Interviewer: The target is the sulfurtransferase complex subunit TusD, from Gammaproteobacteria.

Target sequence: MQRISVLITSSPESLTACLDAVAFCRAAIDEGQSIDQIFFYQAGVYHANGLMDASANEVDLTKAWQSLAAEHAIPLLVCVGAASKRGVVDAEQATQAGLPQHNLFEPFKQVGLGEFFTLLHNSTKLVQF

Starting nanobody sequence: EVQLVESGGGLVQPGGSLRLSCAASGFTFSDYFMGWFRQAPGQEREFVALIDTSGDETDYSDSAKGRFTISRDNAKNTVYLQMNSLKPEDTGVYFCAAAEITAVGRSVEGEFYWGQGTQVTVSS

Backbone model:
């Protein structure tokens, strides 16, 4: 049985890579493996932007991640450094920085890179998208 | 074959300093996050510090912040942990860790590795 950490560095605009990532997680769970974390880094932090508006003809990747996490209790973790550089901020960070609004909402959670490494310590496999 | 070899541990008095090194071989060092964990007797391993592939971003545990500094030298395939103002609760085995991070837009299976550890003892 594999315990898998998933790292997402692809922007949601890279739709094929991101759909592959969601499909991978679902297939792994269906095979009896577990997903320890889905960690969003670099351009992947944009998956956590709750203000991205998907048209009726587009897949809403943010909602796809939310559904997966809710169904299987998987943490959706967002690198705070990479997110803040890219304007993806939660309510606490927005207040501290004097920003007018925030755009990162639960179940996505901002964390440091140390959290990624801590959870990876307990995983048997790392997969990147 | 991948090897992570830690060195620089030893016995030091409280308030003292040590510099740990981890020499890496068998992989493309610049593609890896590097970090340090520690394990005190009777405790689980705990995160100490992490440095990204380029060295631009670092992260530390609460107990390490302000006292420890992680750095890397990609030309020498080595990661360092400078430990200052050491306390008895810093005593433990310090492990080097490596996790492959590829900056590409395609799915890849990454590798991660652990060293054998180096003993740090902070005692009068």
């Amino acid at each position: 049985m594999q315990r898998i950490s998933v790292l997402i560095t692809s922007s949601p605009e890279s739709l094929t890579a991101c759909l592959d990532a969601v499909a991978f997680c679902r297939a792994a769970i269906d095979e009896g493996q577990s997903i320890d974390q889905i960690f969003f880094y670099q351009a992947g932090v944009y998956h956590a932007n709750g203000l991205m508006d998907a048209s009726a003809n587009e897949v809403d990747l943010t909602k796809a991640w939310q559904s997966l996490a809710a169904e299987h209790a998987i943490p959706l973790l967002v690198c705070v450094g990479a997110a803040s550089k890219r304007g993806v901020v939660d309510a606490e960070q927005a207040t501290q920085a004097g920003l007018p609004q925030h755009n990162l909402f639960e179940p996505f959670k901002q964390v440091g890179l140390g959290e990624f490494f801590t959870l990876l310590h307990n995983s048997t496999k790392l997969v990147q998208f | 074959e991948v090897q992570l070899v830690e060195s620089g541990g030893g016995l030091v008095q409280p308030g003292g300093s040590l510099r740990l090194s981890c020499a890496a071989s068998g992989f493309t060092f610049s593609d890896y996050f590097m970090g340090w964990f520690r394990q005190a007797p009777g405790q689980e391993r705990e995160f100490v510090a992490l440095i990204d592939t380029s060295g631009d971003e670092t992260d530390y545990s609460d107990s390490a912040k302000g006292r420890f500094t992680i750095s890397r030298d990609n030309a020498k395939n080595t990661v360092y942990l400078q430990m200052n103002s050491l306390k008895p609760e810093d005593t433990g085995v310090y492990f080097c860790a490596a996790a492959e991070i590829t900056a590409v837009g395609r799915s890849v299976e990454g590798e991660f590795y652990w060293g054998q550890g180096t003993q740090v003892t902070v005692s009068s």

Designer: Every structure and binding outcome discussed here is a computational prediction, not a measurement.

Interviewer: Numbering sequentially along each chain, the first trial puts Glu57Phe + Ser107Ala into the binder. What happens?

Designer: Glu57 in CDR2 forms a salt bridge with target Lys85, and Ser107 in CDR3 touches target Phe129. The pair is computed to be neutral, so the starting design remains the template, our running best. Phe57 meets target Gly81, and Ala107 keeps the old contact. New packing may offset the lost salt bridge.

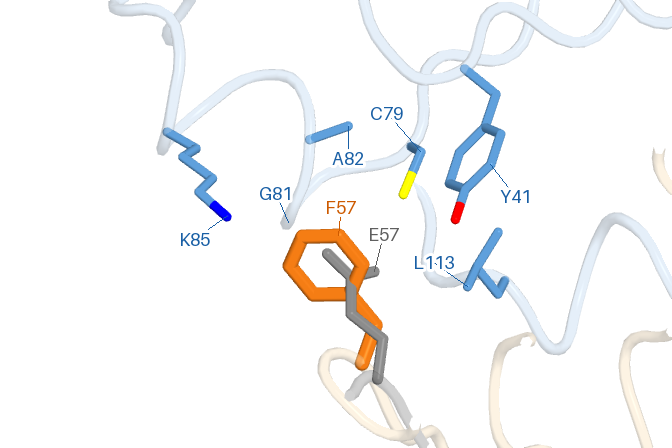
Glu57Phe near target Gly81, Ala82 and Lys85, with the old side chain gray, the new one orange and target residues blue. In every panel, a dashed line is a polar contact in that particular model; some don't hold up in repeat predictions, and the text doesn't count them.

Interviewer: What about Phe33Asn + Phe112Leu?

Designer: Phe33 in CDR1 rests against target Tyr41, Leu113 and Phe116, and Phe112 in CDR3 against target Leu120, Thr124 and Lys125. This is computed to be strongly unfavorable. No reliable pose emerges, so new contacts are unknown. A small polar residue plausibly suits that hydrophobic patch poorly, but either substitution could be responsible.

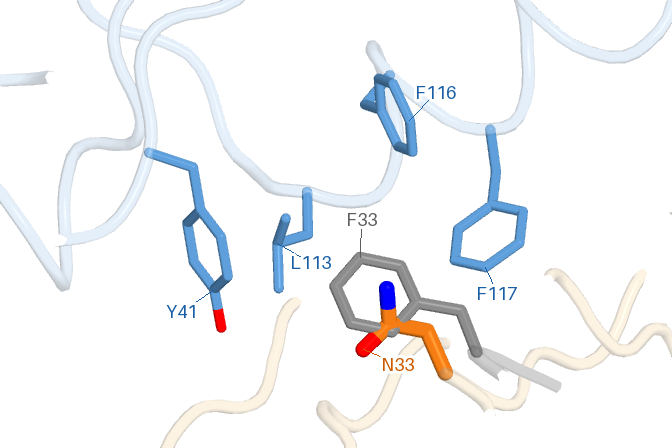
Phe33Asn with target Tyr41, Leu113, Phe116 and Phe117.

Interviewer: And Ala98Met + Glu109Leu, both in CDR3?

Designer: Ala98 only grazes target Phe117, while Glu109 lies against target Lys125. The result is computed to be unfavorable. Met98 gains no real contact, and Leu109 still touches the lysine. Losing a negative charge beside it may be the cost, though the methionine could also contribute.

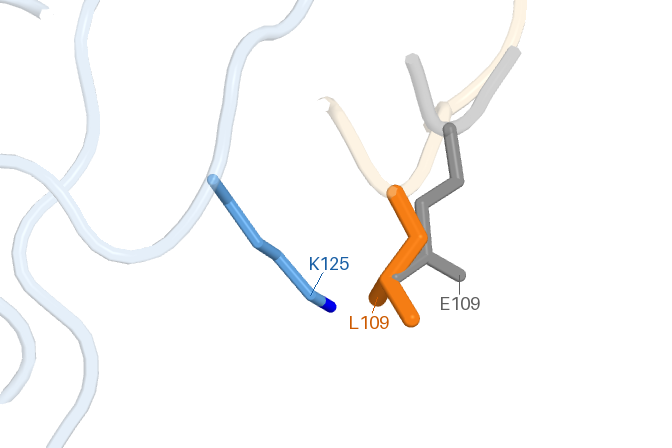
Glu109Leu beside target Lys125, with the old binder laid onto the new pose.

Interviewer: How does Ile101Leu fare?

Designer: Ile101 in CDR3 contacts target Leu7 and Phe116. Its isomer is computed to be unfavorable. Leu101 keeps target Leu7 but trades Phe116 for Tyr41. Hydrophobicity hardly changes, so side-chain shape probably matters here.

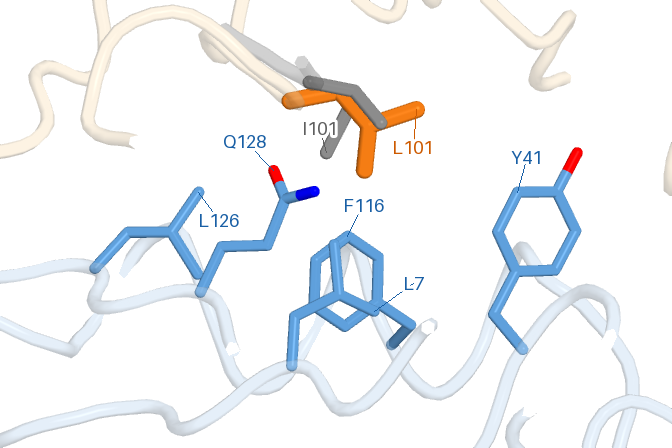
Ile101Leu among target Leu7, Tyr41 and Phe116.

Interviewer: What comes of Leu50Ile + Ala97Trp?

Designer: Leu50 in CDR2 touches target Leu113 and Phe117, and Ala97 in CDR3 touches that same phenylalanine. The trial is computed to be neutral, and the template stays. Ile50 keeps both partners, while Trp97 spans target Phe117, Leu120 and His121. Target Phe117 gains binder Phe47 but loses binder Ala99, so the added bulk may merely redistribute packing.

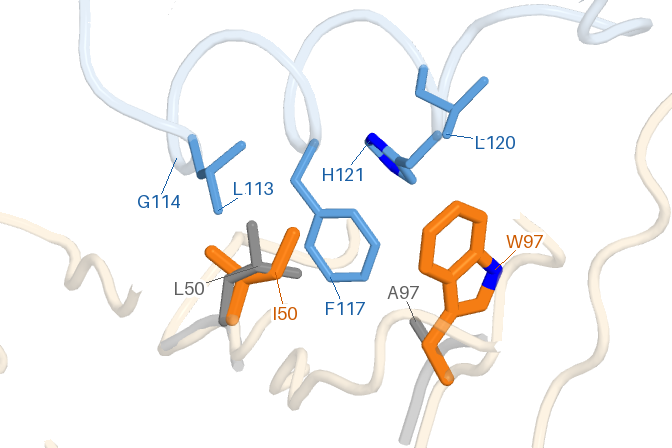
Leu50Ile + Ala97Trp with target Leu113, Phe117, Leu120 and His121.

Interviewer: And Phe33Ile + Asp59Tyr?

Designer: Phe33 covers target Tyr41, Leu113 and Phe116. Asp59 in CDR2 touches target Gly112 and Gly114 and hydrogen-bonds to the target backbone at Leu113 and Gly114. Replacing both is computed to be strongly unfavorable, with no trustworthy pose. Aspartate suits the exposed backbone amides at the start of a helix, which tyrosine probably cannot cap as well, but the two effects cannot be separated.

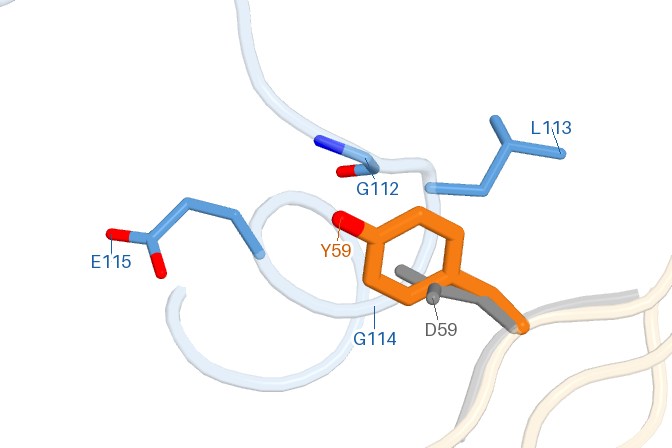
Asp59Tyr near target Gly112, Leu113 and Gly114, with the variant laid onto the earlier design's pose.

Interviewer: What does Ala99Phe + Glu100Leu do in CDR3?

Designer: Ala99 sits on target Phe117, and Glu100 makes a backbone hydrogen bond to target Gln128. The change is computed to be unfavorable. Phe99 keeps its partner, but Leu100 has no lasting contact. Binder Phe37 and Ala97 lose target Phe117, and binder Phe33 loses target Phe116, perhaps because the new ring crowds its neighbors.

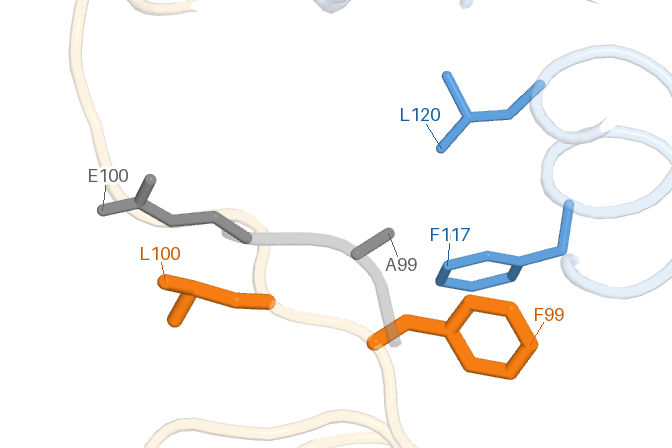
Ala99Phe + Glu100Leu with target Phe117 and Leu120.

Interviewer: What about Gly110Val?

Designer: Gly110 in CDR3 shares a backbone hydrogen bond with target Leu126. Valine is computed to be strongly favorable and enters the template. It nestles against target Leu120, Ser123, Thr124, Lys125 and Leu126, bonding to the backbone of Thr124. Binder Gly105 and Val108 gain backbone bonds to target Gln128 and Leu126, respectively, although binder Ala97 and Ile101 each lose a contact. Valine likely fills space between the target's helix and strand while encouraging CDR3 to pair with that strand.

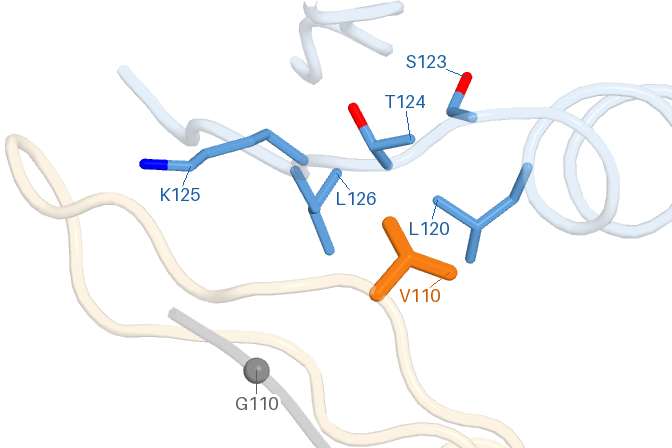
Gly110Val with target Leu120, Thr124 and Leu126, the old binder laid onto the new pose.

Interviewer: And Arg106Gly + Glu109Asp?

Designer: Arg106 bonds backbone to backbone with target Gln128, and Glu109 touches target Lys125. This pair is computed to be favorable, and both are carried forward. Gly106 keeps the backbone bond, while Asp109 forms a salt bridge with the lysine. The shorter acid may place its charge better, consistent with the earlier leucine result, though neither substitution is tested alone.

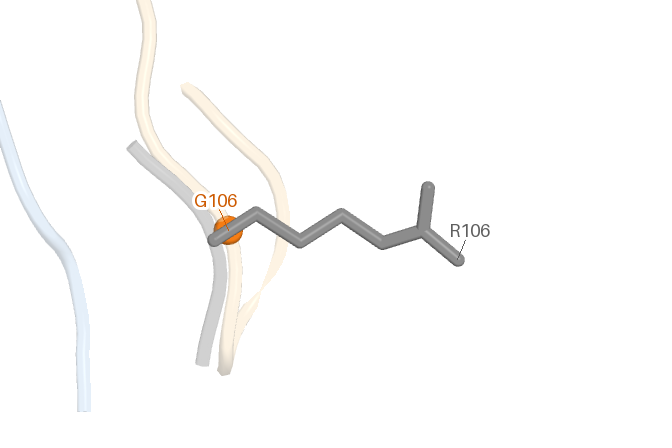
Arg106Gly, with no target residue close enough to be drawn.

Interviewer: How does Val108Thr compare?

Designer: Val108 leans on target Leu126 and pairs with its backbone. The swap is computed to be neutral and is not kept. Thr108 preserves both interactions, probably because the two side chains share a branched shape.

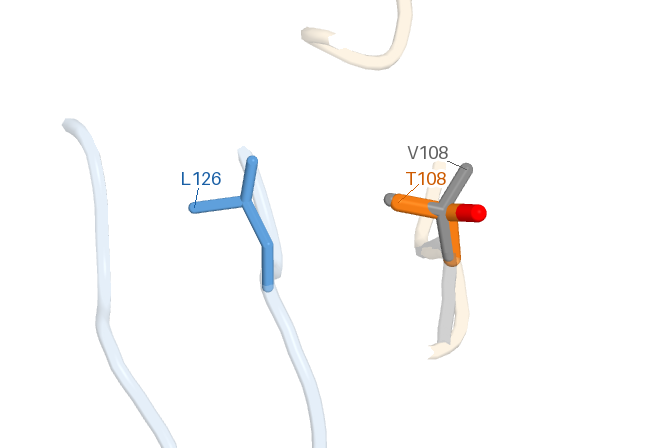
Val108Thr beside target Leu126.

Interviewer: And next door, Ser107Thr?

Designer: In this template, Ser107 touches target Val127. Threonine is computed to make little difference, so serine stays. Thr107 keeps that contact and adds target Lys125, apparently to little benefit.

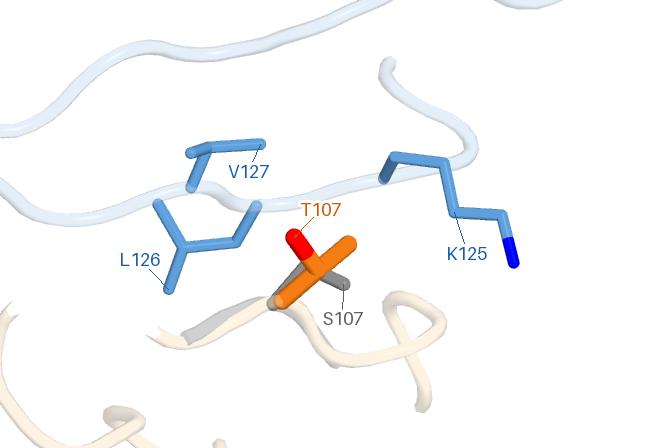
Ser107Thr with target Lys125, Leu126 and Val127.

Interviewer: What happens with Glu57Arg + Phe112Leu?

Designer: Glu57 now contacts target Cys79, Gly81, Ala82 and Leu113, with a hydrogen bond to the Ala82 backbone and a salt bridge to Lys85. Binder Phe112 touches target Phe117, Leu120 and His121. The combination is computed to be strongly unfavorable. Arg57 brings positive charge near target Lys85 and Arg86, and Leu112 loses target Leu120. Binder Asp56 also lets go of target Lys85, as binder Thr102 and Val104 do of target Gln128. Repulsion is a likely cause, but Phe112Leu appears in both this and an earlier strongly unfavorable pair and may share the blame.

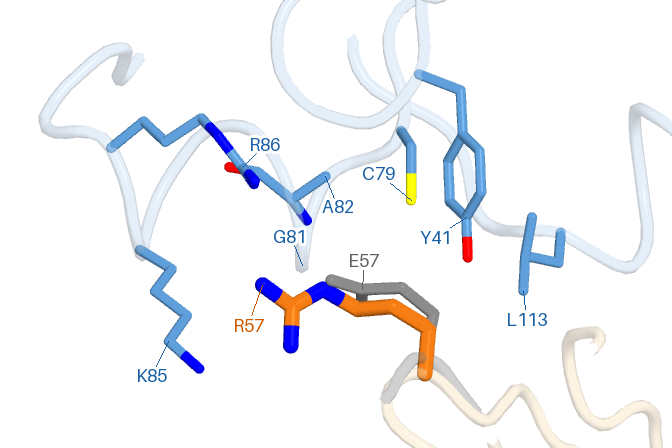
Glu57Arg near target Ala82, Lys85 and Arg86.

Interviewer: How about Thr102Val + Gly106Pro?

Designer: Both old CDR3 residues engage target Gln128, Thr102 by packing and Gly106 through the backbone. The trial is computed to be unfavorable. Val102 only brushes the glutamine, Pro106 makes no stable contact, and binder Gly105 loses its backbone bond too. Proline, rigid and lacking an amide hydrogen, may disrupt the pairing, though valine could contribute.

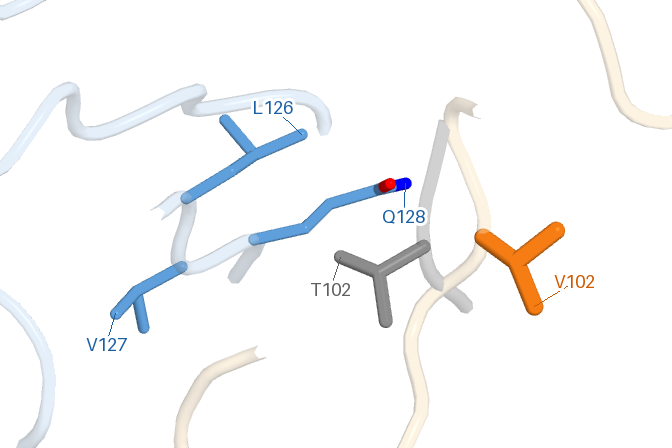
Thr102Val with target Leu126, Val127 and Gln128.

Interviewer: And Val108Thr + Phe112Ile?

Designer: Val108 engages target Leu126, and Phe112 lies on target Phe117, Leu120 and His121. Together the substitutions are computed to be favorable, and both join the template. Thr108 keeps valine's contacts, Ile112 retains target Phe117 and His121, and binder Trp114 gains target Phe117, while binder Phe33 and Thr102 each lose a contact. Since Val108Thr alone is neutral, isoleucine probably drives the gain, perhaps by making room for the tryptophan. Leucine at 112 touches the same two target residues, so those contacts alone don't explain it.

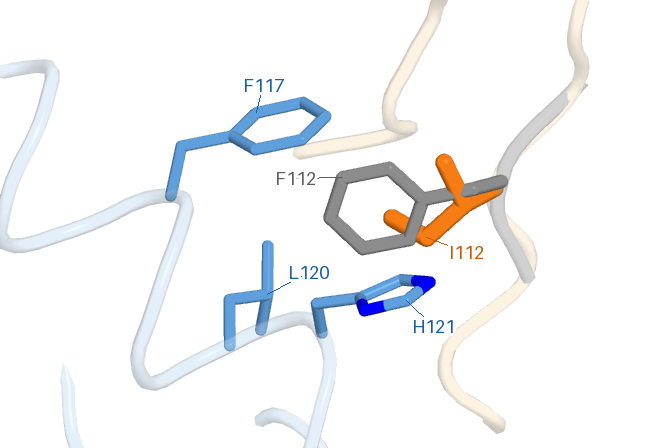
Phe112Ile with target Phe117, Leu120 and His121.

Interviewer: What does Asp52Ile do?

Designer: Asp52 in CDR2 touches and hydrogen-bonds to target Tyr41. This substitution is computed to be strongly unfavorable. Ile52 scarcely reaches target Tyr41 and Leu113. Binder Phe33 loses target Tyr41 and Phe116, and binder Asp56 loses target Lys85, although binder Trp114 gains target His121. The aspartate's hydrogen bond probably helps position the surrounding loops.

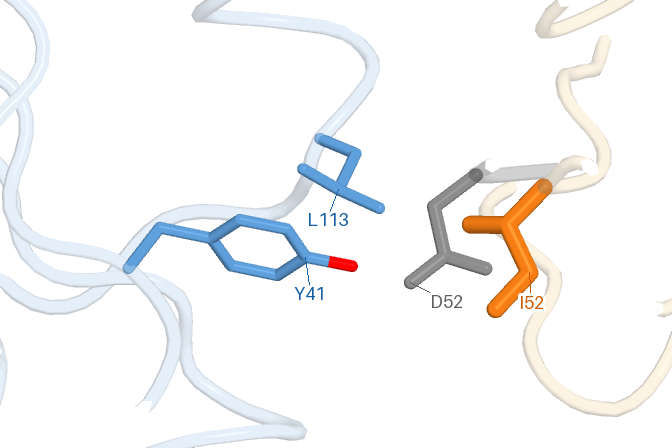
Asp52Ile near target Tyr41 and Leu113.

Interviewer: Which design ranks best overall?

Designer: The one carrying Arg106Gly + Val108Thr + Glu109Asp + Gly110Val + Phe112Ile. It is computed to be strongly favorable against the start, with a confidently predicted interface.

Final sequence: EVQLVESGGGLVQPGGSLRLSCAASGFTFSDYFMGWFRQAPGQEREFVALIDTSGDETDYSDSAKGRFTISRDNAKNTVYLQMNSLKPEDTGVYFCAAAEITAVGGSTDVEIYWGQGTQVTVSS

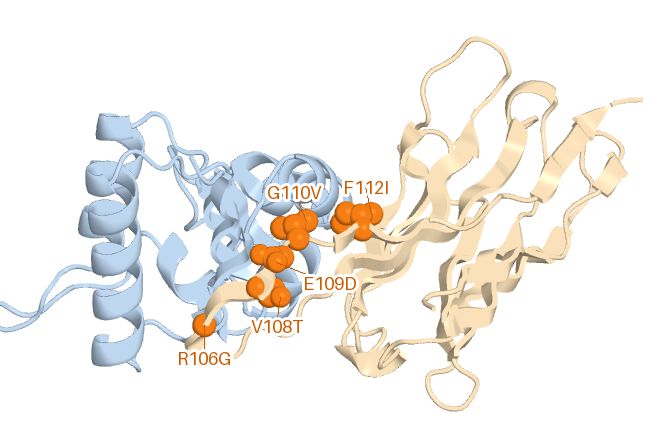
The final complex, with the target pale blue, the binder pale orange and side chains that differ from the start as orange spheres.

Interviewer: So what does this target want from a binder?

Designer: The predictions favor a CDR3 that pairs its backbone with target Thr124, Leu126 and Gln128 through binder positions 110, 108, 106 and 105. Valine at 110 is the clearest gain, aspartate at 109 complements target Lys125, and 108 accepts valine or threonine.

They also favor hydrophobic cover for the target helix bearing Leu113, Phe116 and Phe117, supplied by binder Phe33, Leu50, Ile101 and Ile112 with framework Phe37 and Trp114. Binder acids add polar anchors: Asp52 to target Tyr41, Asp59 to the helix's backbone, and the apparently more replaceable Glu57 to target Lys85.

Single substitutions argue against isoleucine at binder position 52 and leucine at 101. Less certainly, paired ones argue against replacing binder Phe33 or Asp59, and against positive charge at 57, bulk at 99, proline at 106 and leucine at 109 or 112.